Researcher: An arginine on a strand of our target, a bacterial anti-sigma factor antagonist, lies in the middle of the site, with a helix alongside. The binder is a nanobody, and each chain is numbered sequentially, without an antibody scheme.

Target: MKCVRTDRENDLRLQIEGSLDALTARDIRPILDEVVSVKPKLVTVDLQALTSIDSSGVGALVSLFKRVKADGGQVVVVGAHEQPLAVLRVLKLDRILGL

Starting binder: AVQLQASGGGFVQPGGSLRLSCAASGFTLSDYSMGWFRQAPGKEREFVSAIDKNAVLIYYADSVKGRFTISRDNSKNTVYLQMNSLRAEDTATYYCARYRSKTNAYHRRAENYDVWGQGTQVTVSS

How do they meet?

Modeller: The binder's CDR2 loop and adjoining framework pair with that strand through backbone hydrogen bonds to target C3 and the arginine, R5. CDR3 reaches target D7 and V38. All the structures and effects we discuss are model predictions, untested by experiment.

Researcher: The first step combines I58L in CDR2 with R108L in CDR3. I58 makes backbone bonds to target C3 and R5, while R108 forms a salt bridge with target D7. What consequence does the pair have for binding?

Modeller: Predicted binding becomes much stronger, and this becomes the baseline. L58 keeps the backbone bonds and adds contact with target V4, while L108 rests against target D7 without a salt bridge. Better nonpolar packing may explain it, though this step cannot separate the mutations.

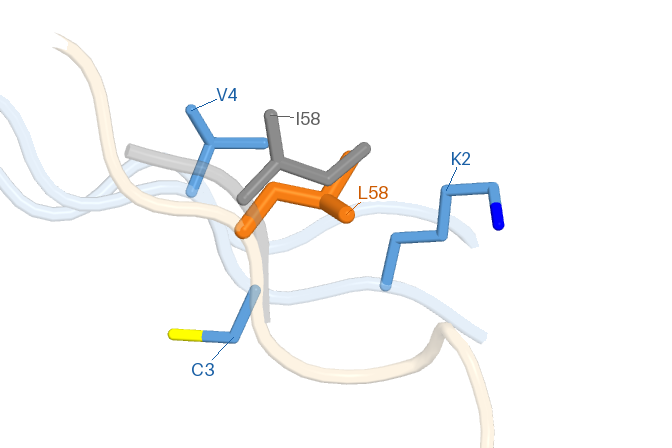
I58L beside target K2, C3 and V4, with the old side chain gray, the new one orange and target residues blue. These views use one predicted model apiece and draw its polar contacts as dashes; a bond that most other predictions lack is treated as absent in the text.

Researcher: H107 in CDR3 lies against target E34, hydrogen-bonding through backbone and side chain. Would H107L bind any differently from the baseline?

Modeller: Yes, more weakly in the prediction, so H107 stays. Leucine only grazes target E34, probably because its side chain offers the carboxylate no hydrogen bond.

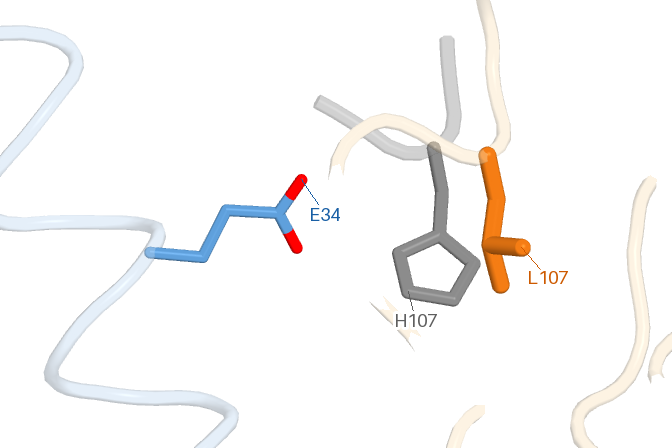
H107L beside target E34.

Researcher: Binder L57 in CDR2 touches target I28, P30 and I31, and Y106 in CDR3 touches target V38. What is your best estimate: does L57F with Y106W strengthen, weaken or preserve binding?

Modeller: Weakens it greatly, by this estimate, and neither is kept. The variant cannot be placed reliably. Larger rings may crowd the helix, but either mutation could be responsible.

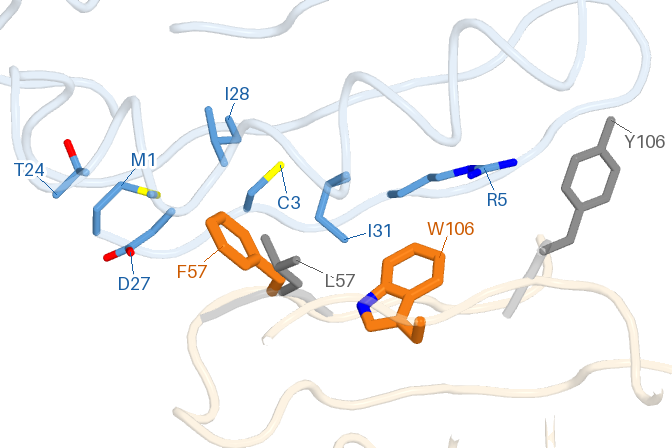
L57F and Y106W, with target residues including D27, I28 and I31.

Researcher: Y59 in CDR2 sits against target R5 and I31 and hydrogen-bonds to target E34. What does Y59A do to binding?

Modeller: Computed binding becomes much weaker, so tyrosine stays. Alanine scarcely reaches target R5, and binder L57 and L58 lose contacts too. The ring seems to fill the space between strand and helix.

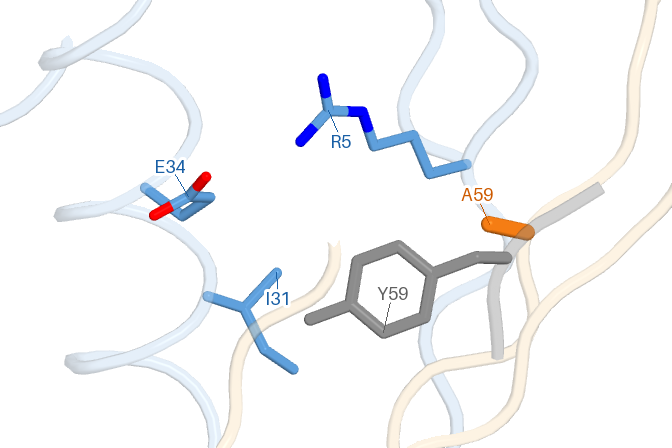
Y59A among target R5, I31 and E34.

Researcher: Binder L108 touches target D7. Would restoring arginine with L108R make a difference?

Modeller: No, essentially none is predicted, and L108 stays. Arginine only brushes target D7, without regaining its salt bridge. Since this variant differs from the start only by I58L, that mutation appears to account for the first gain.

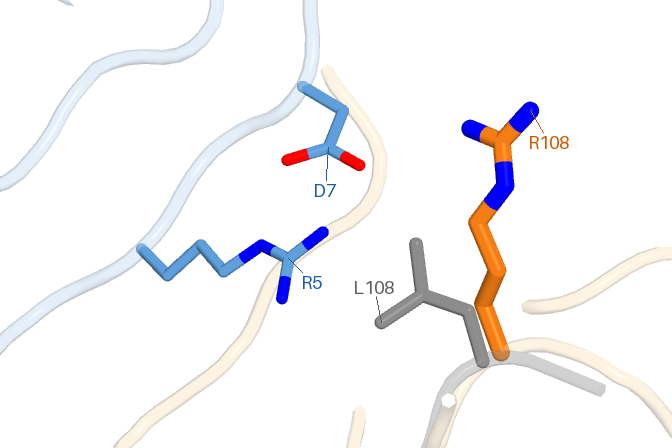
L108R near target R5 and D7.

Researcher: Y59R replaces the ring that contacts target R5, I31 and E34. Do you estimate that it strengthens, weakens or preserves binding?

Modeller: Weakens it sharply, by this estimate, and the baseline stands. Arginine forms a salt bridge with target E34 but also lies against target R5. Repulsion between the positive charges, together with loss of the ring, probably outweighs the bridge.

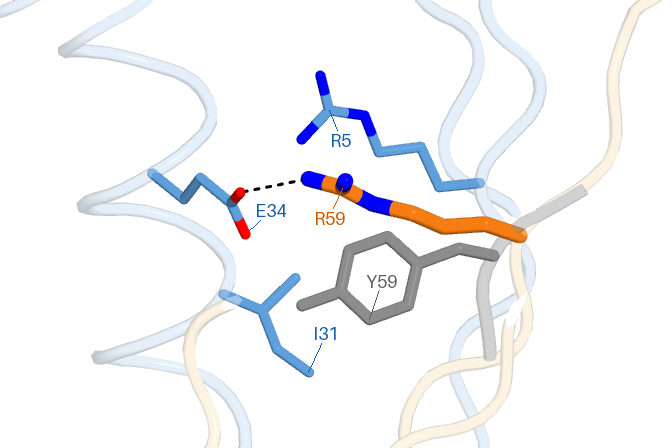
Y59R among target R5, I31 and E34.

Researcher: In CDR2, V56 makes a backbone bond to target C3, and L58 pairs with the strand and touches target V4. What follows from V56W with L58F?

Modeller: Modelled binding becomes weaker, so the pair is dropped. W56 reaches target D27, and F58 covers target K2 and V4, but binder A55 loses its bond to target K2 and L57 leaves target I28. The added bulk may shift the loop; this step alone cannot say which ring matters.

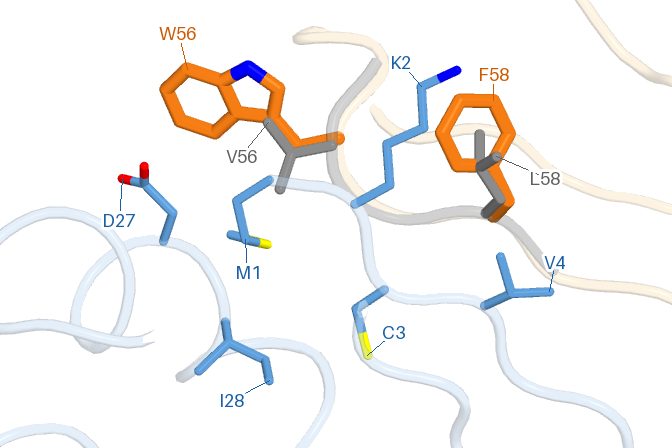
V56W and L58F, with target residues including K2, V4 and D27.

Researcher: A55 in CDR2 has that backbone bond to target K2, and Y59 spans target R5, I31 and E34. Would A55W with Y59N bind differently?

Modeller: Yes, far more weakly by prediction, and neither is kept. No dependable arrangement emerges. Losing the tyrosine fits the other results at 59, although tryptophan may contribute.

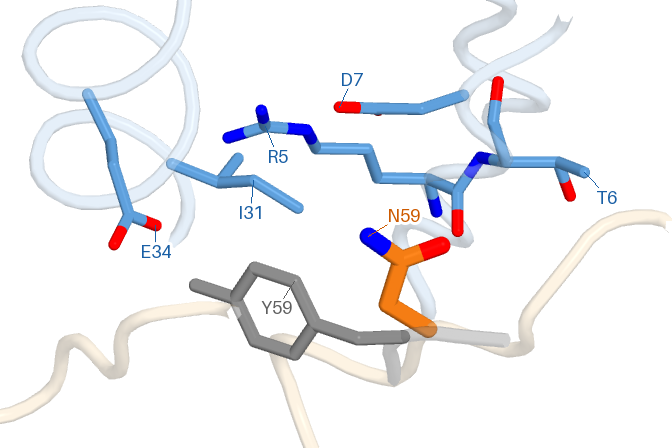
Y59N laid onto the baseline's pose, near target R5, I31 and E34.

Researcher: Y59E changes that same tyrosine, and L108I changes the leucine against target D7. Together, do they strengthen, weaken or preserve binding?

Modeller: They weaken it greatly, by this estimate, so the baseline holds. The geometry is too uncertain to give contacts. Glutamate might complement target R5, but it would sit near acidic E34 and lack the ring's surface. Isoleucine's share is unknown.

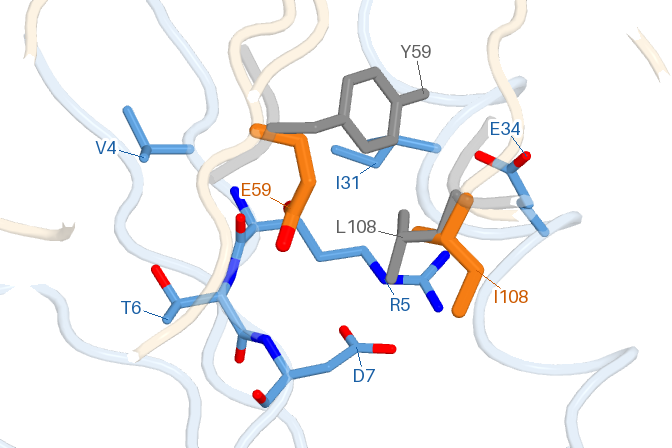
Y59E and L108I laid onto the baseline's pose, near target R5, D7 and E34.

Researcher: Binder Y106 leans on target V38. What consequence does Y106F have?

Modeller: Predicted binding becomes much weaker, and the mutation is dropped. Only a hydroxyl is removed, yet the binder no longer has a trustworthy placement. A polar group may matter here, though the baseline's contact with target V38 does not explain this.

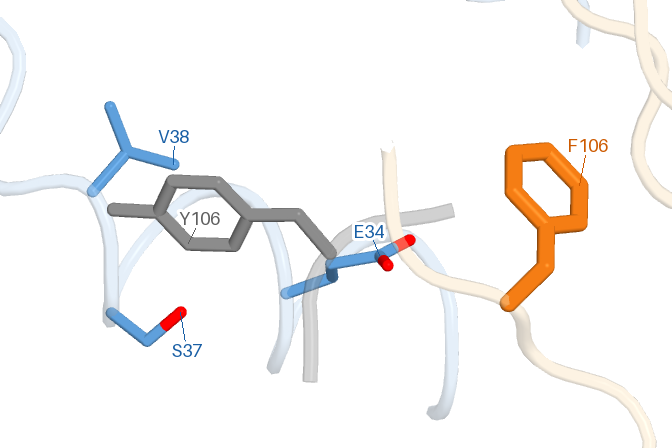
Y106F laid onto the baseline's pose, beside target E34, S37 and V38.

Researcher: Binder L58 touches target V4 and makes backbone bonds to target C3 and R5. Would L58F alone change binding?

Modeller: Yes, it is predicted to bind more strongly, and F58 joins the baseline. The ring contacts both target K2 and V4 with the strand pairing intact. That broader coverage may outweigh some lost polar contacts, including binder D62's salt bridge to target R8. It also points to V56W as the liability in the earlier pair.

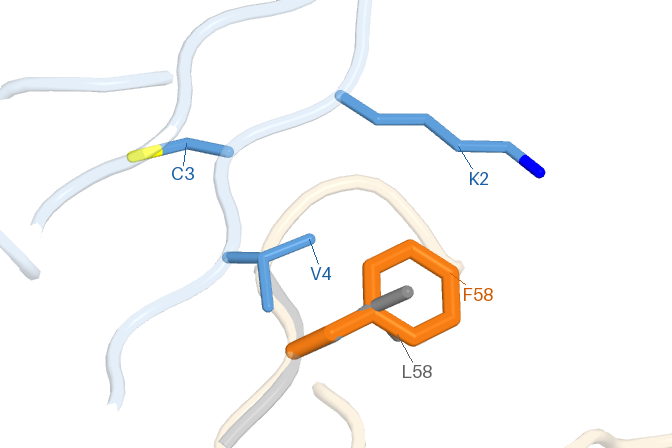
L58F beside target K2, C3 and V4.

Researcher: Binder Y59 now rests against target R5, I31 and E34, still hydrogen-bonding to the last, and L108 touches target D7. What is your estimate for Y59F with L108E?

Modeller: Much weaker binding, by this estimate, so both are dropped. There is no reliable structure to inspect. Glutamate could repel target D7, and phenylalanine lacks the bonding hydroxyl, but the effects cannot be separated.

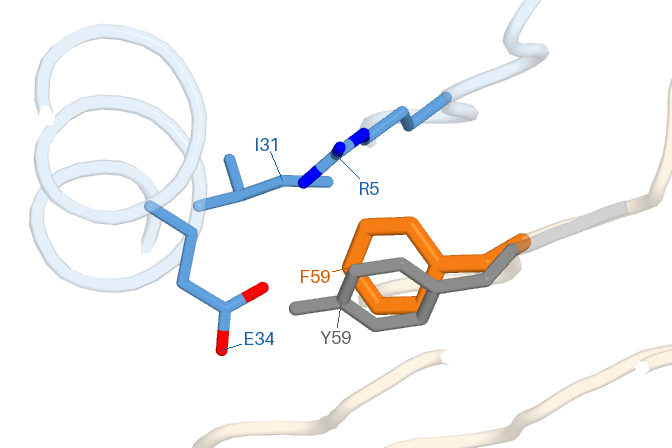
Y59F laid onto the baseline's pose, among target R5, I31 and E34.

Researcher: In this baseline, Y106 contacts target S37 and V38 and hydrogen-bonds to the serine's backbone and side chain. What does Y106N do to binding?

Modeller: Computed binding becomes much stronger, and N106 is carried forward. Asparagine hydrogen-bonds to target R5, while binder N104 takes up target S37 and D62 regains its salt bridge. Binder Y59 loses its hydrogen bond to target E34, so that bond seems dispensable here. A small polar residue may let CDR3 settle better across the site.

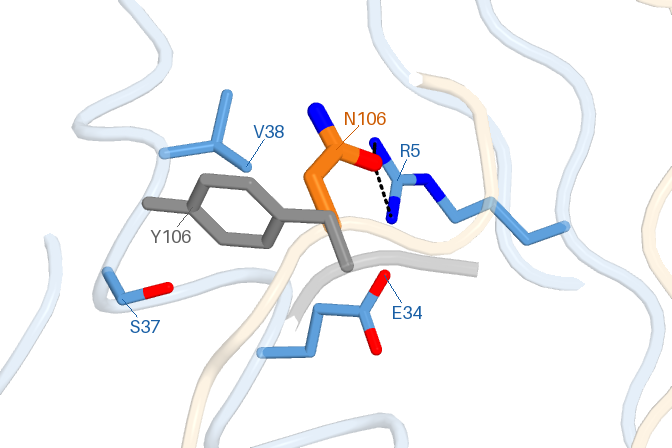
Y106N with target R5, E34, S37 and V38.

Researcher: Binder N106 bonds to target R5, and L108 now touches target R5 and D7. Would N106K with L108D bind any differently?

Modeller: Yes, far more weakly in the model, and neither stays. K106 loses the bond and only skims target V38, while D108 puts negative charge near target D7. Both the missing bond and the repulsion are plausible causes.

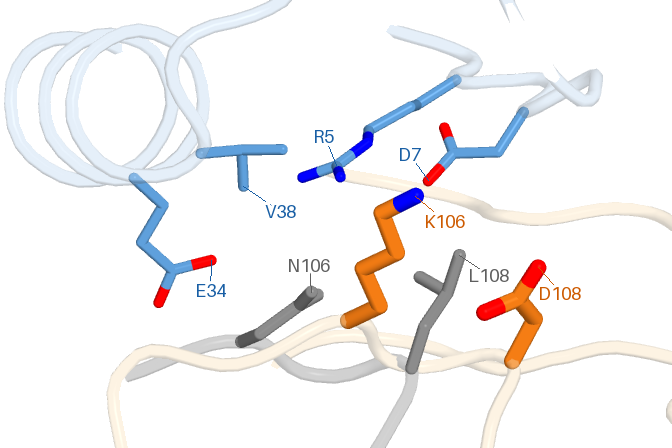
N106K and L108D with target R5, D7, E34 and V38.

Researcher: N104 in CDR3 touches target S37 and bonds to it through the backbone. Does N104S strengthen, weaken or preserve binding?

Modeller: Preserves it, by this estimate, and N104 stays. Serine leaves target S37 and makes only glancing contact with target E34, while binder D62's salt bridge disappears. Those lost contacts apparently contribute little.

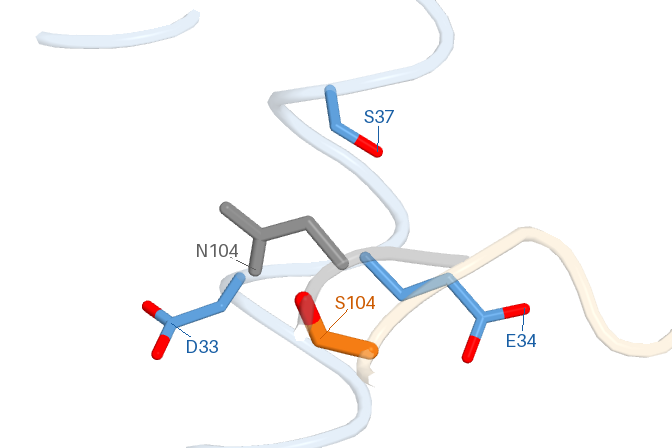
N104S near target D33, E34 and S37.

Researcher: Binder F58 covers target K2 and V4 while pairing with the strand. What consequence does reverting it with F58L have?

Modeller: Essentially none; predicted binding is unchanged, and F58 stays. Leucine keeps the pairing and target V4, and binder A55 regains its bond to target K2, though N104 leaves target S37. Phenylalanine's advantage seems to depend on context, since it fades with N106 present.

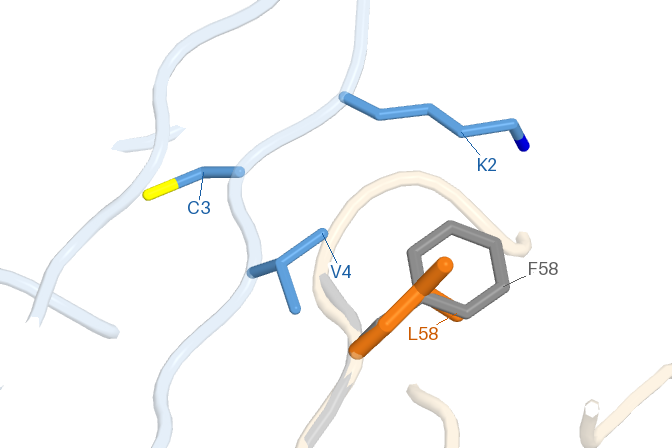
F58L beside target K2, C3 and V4.

Researcher: Would N104I, replacing the asparagine against target S37, make the binder behave differently?

Modeller: No, expected binding is about the same, so the baseline remains. Isoleucine lies against target D33 instead. With serine also tolerated, this position appears undemanding.

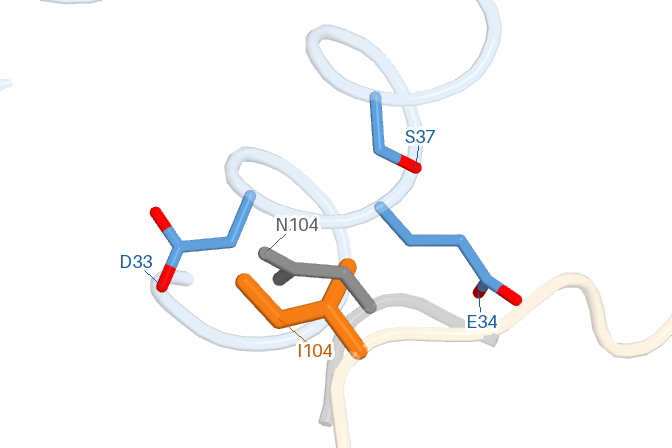
N104I near target D33, E34 and S37.

Researcher: Binder H107 hydrogen-bonds to target E34, and L108 rests on target R5 and D7. What is your estimate for H107L with L108N?

Modeller: The pair weakens binding greatly, by this estimate, and is dropped. L107 hardly meets target E34, and N108 hardly meets target D7. H107L was already unfavorable alone, so its lost bonds probably contribute, but the baseline has since changed and asparagine's share is uncertain.

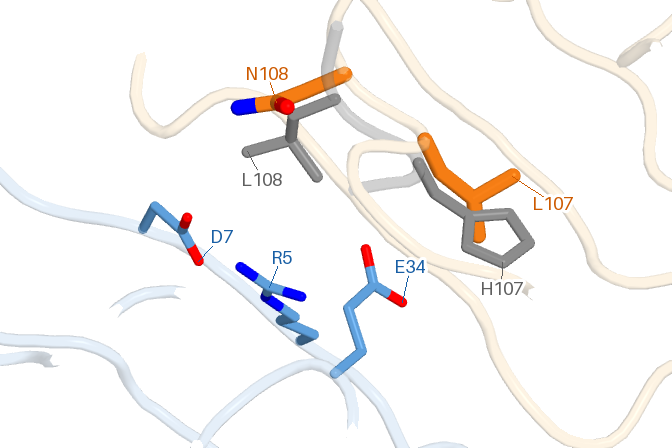
H107L and L108N with target R5, D7 and E34.

Researcher: Binder V56 makes its backbone bond to target C3. What does V56I do to binding?

Modeller: Predicted binding is essentially unchanged, and V56 stays. Isoleucine keeps the bond and reaches target D27, while binder N104 leaves target S37. There seems to be room for the extra carbon, with little net benefit.

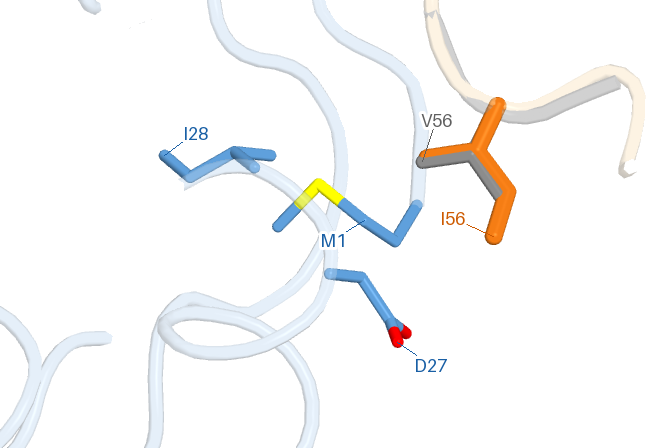
V56I near target M1, D27 and I28.

Researcher: Which design comes out best overall?

Modeller: The one carrying I58F, Y106N and R108L relative to the start. Its predicted binding is much stronger, and its interface is modelled with confidence.

Final binder: AVQLQASGGGFVQPGGSLRLSCAASGFTLSDYSMGWFRQAPGKEREFVSAIDKNAVLFYYADSVKGRFTISRDNSKNTVYLQMNSLRAEDTATYYCARYRSKTNANHLRAENYDVWGQGTQVTVSS

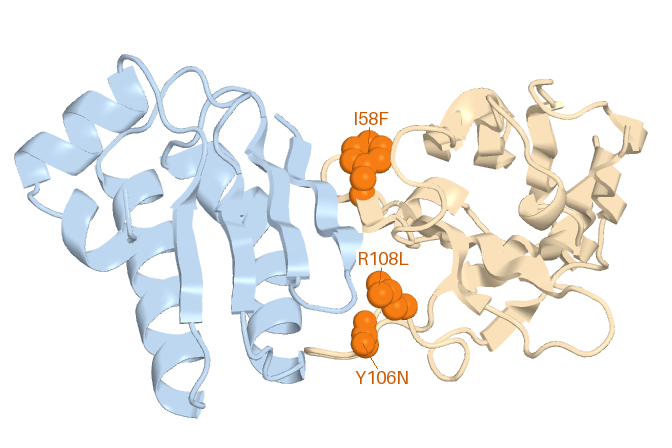
The whole final complex, with the target pale blue, the binder pale orange and side chains that differ from the start as orange spheres.

Researcher: What does this target want from a binder?

Modeller: The predictions favor backbone pairing of binder positions 56, 58 and 60 with target C3 and R5, with leucine or phenylalanine at 58 covering target V4. They favor tyrosine at 59, spanning target R5 and I31, beside L57 against the helix. In CDR3 they favor small, polar asparagine at 106 to bond with target R5, and histidine at 107 to bond with target E34.

There is latitude elsewhere on the binder: valine or isoleucine at 56, asparagine, serine or isoleucine at 104, and leucine or arginine at 108. The predictions argue against replacing Y59, and against tryptophan at 56, phenylalanine at 106 and leucine at 107. Acidic residues at 108, beside target D7, also look best avoided, though that evidence comes only from paired mutations.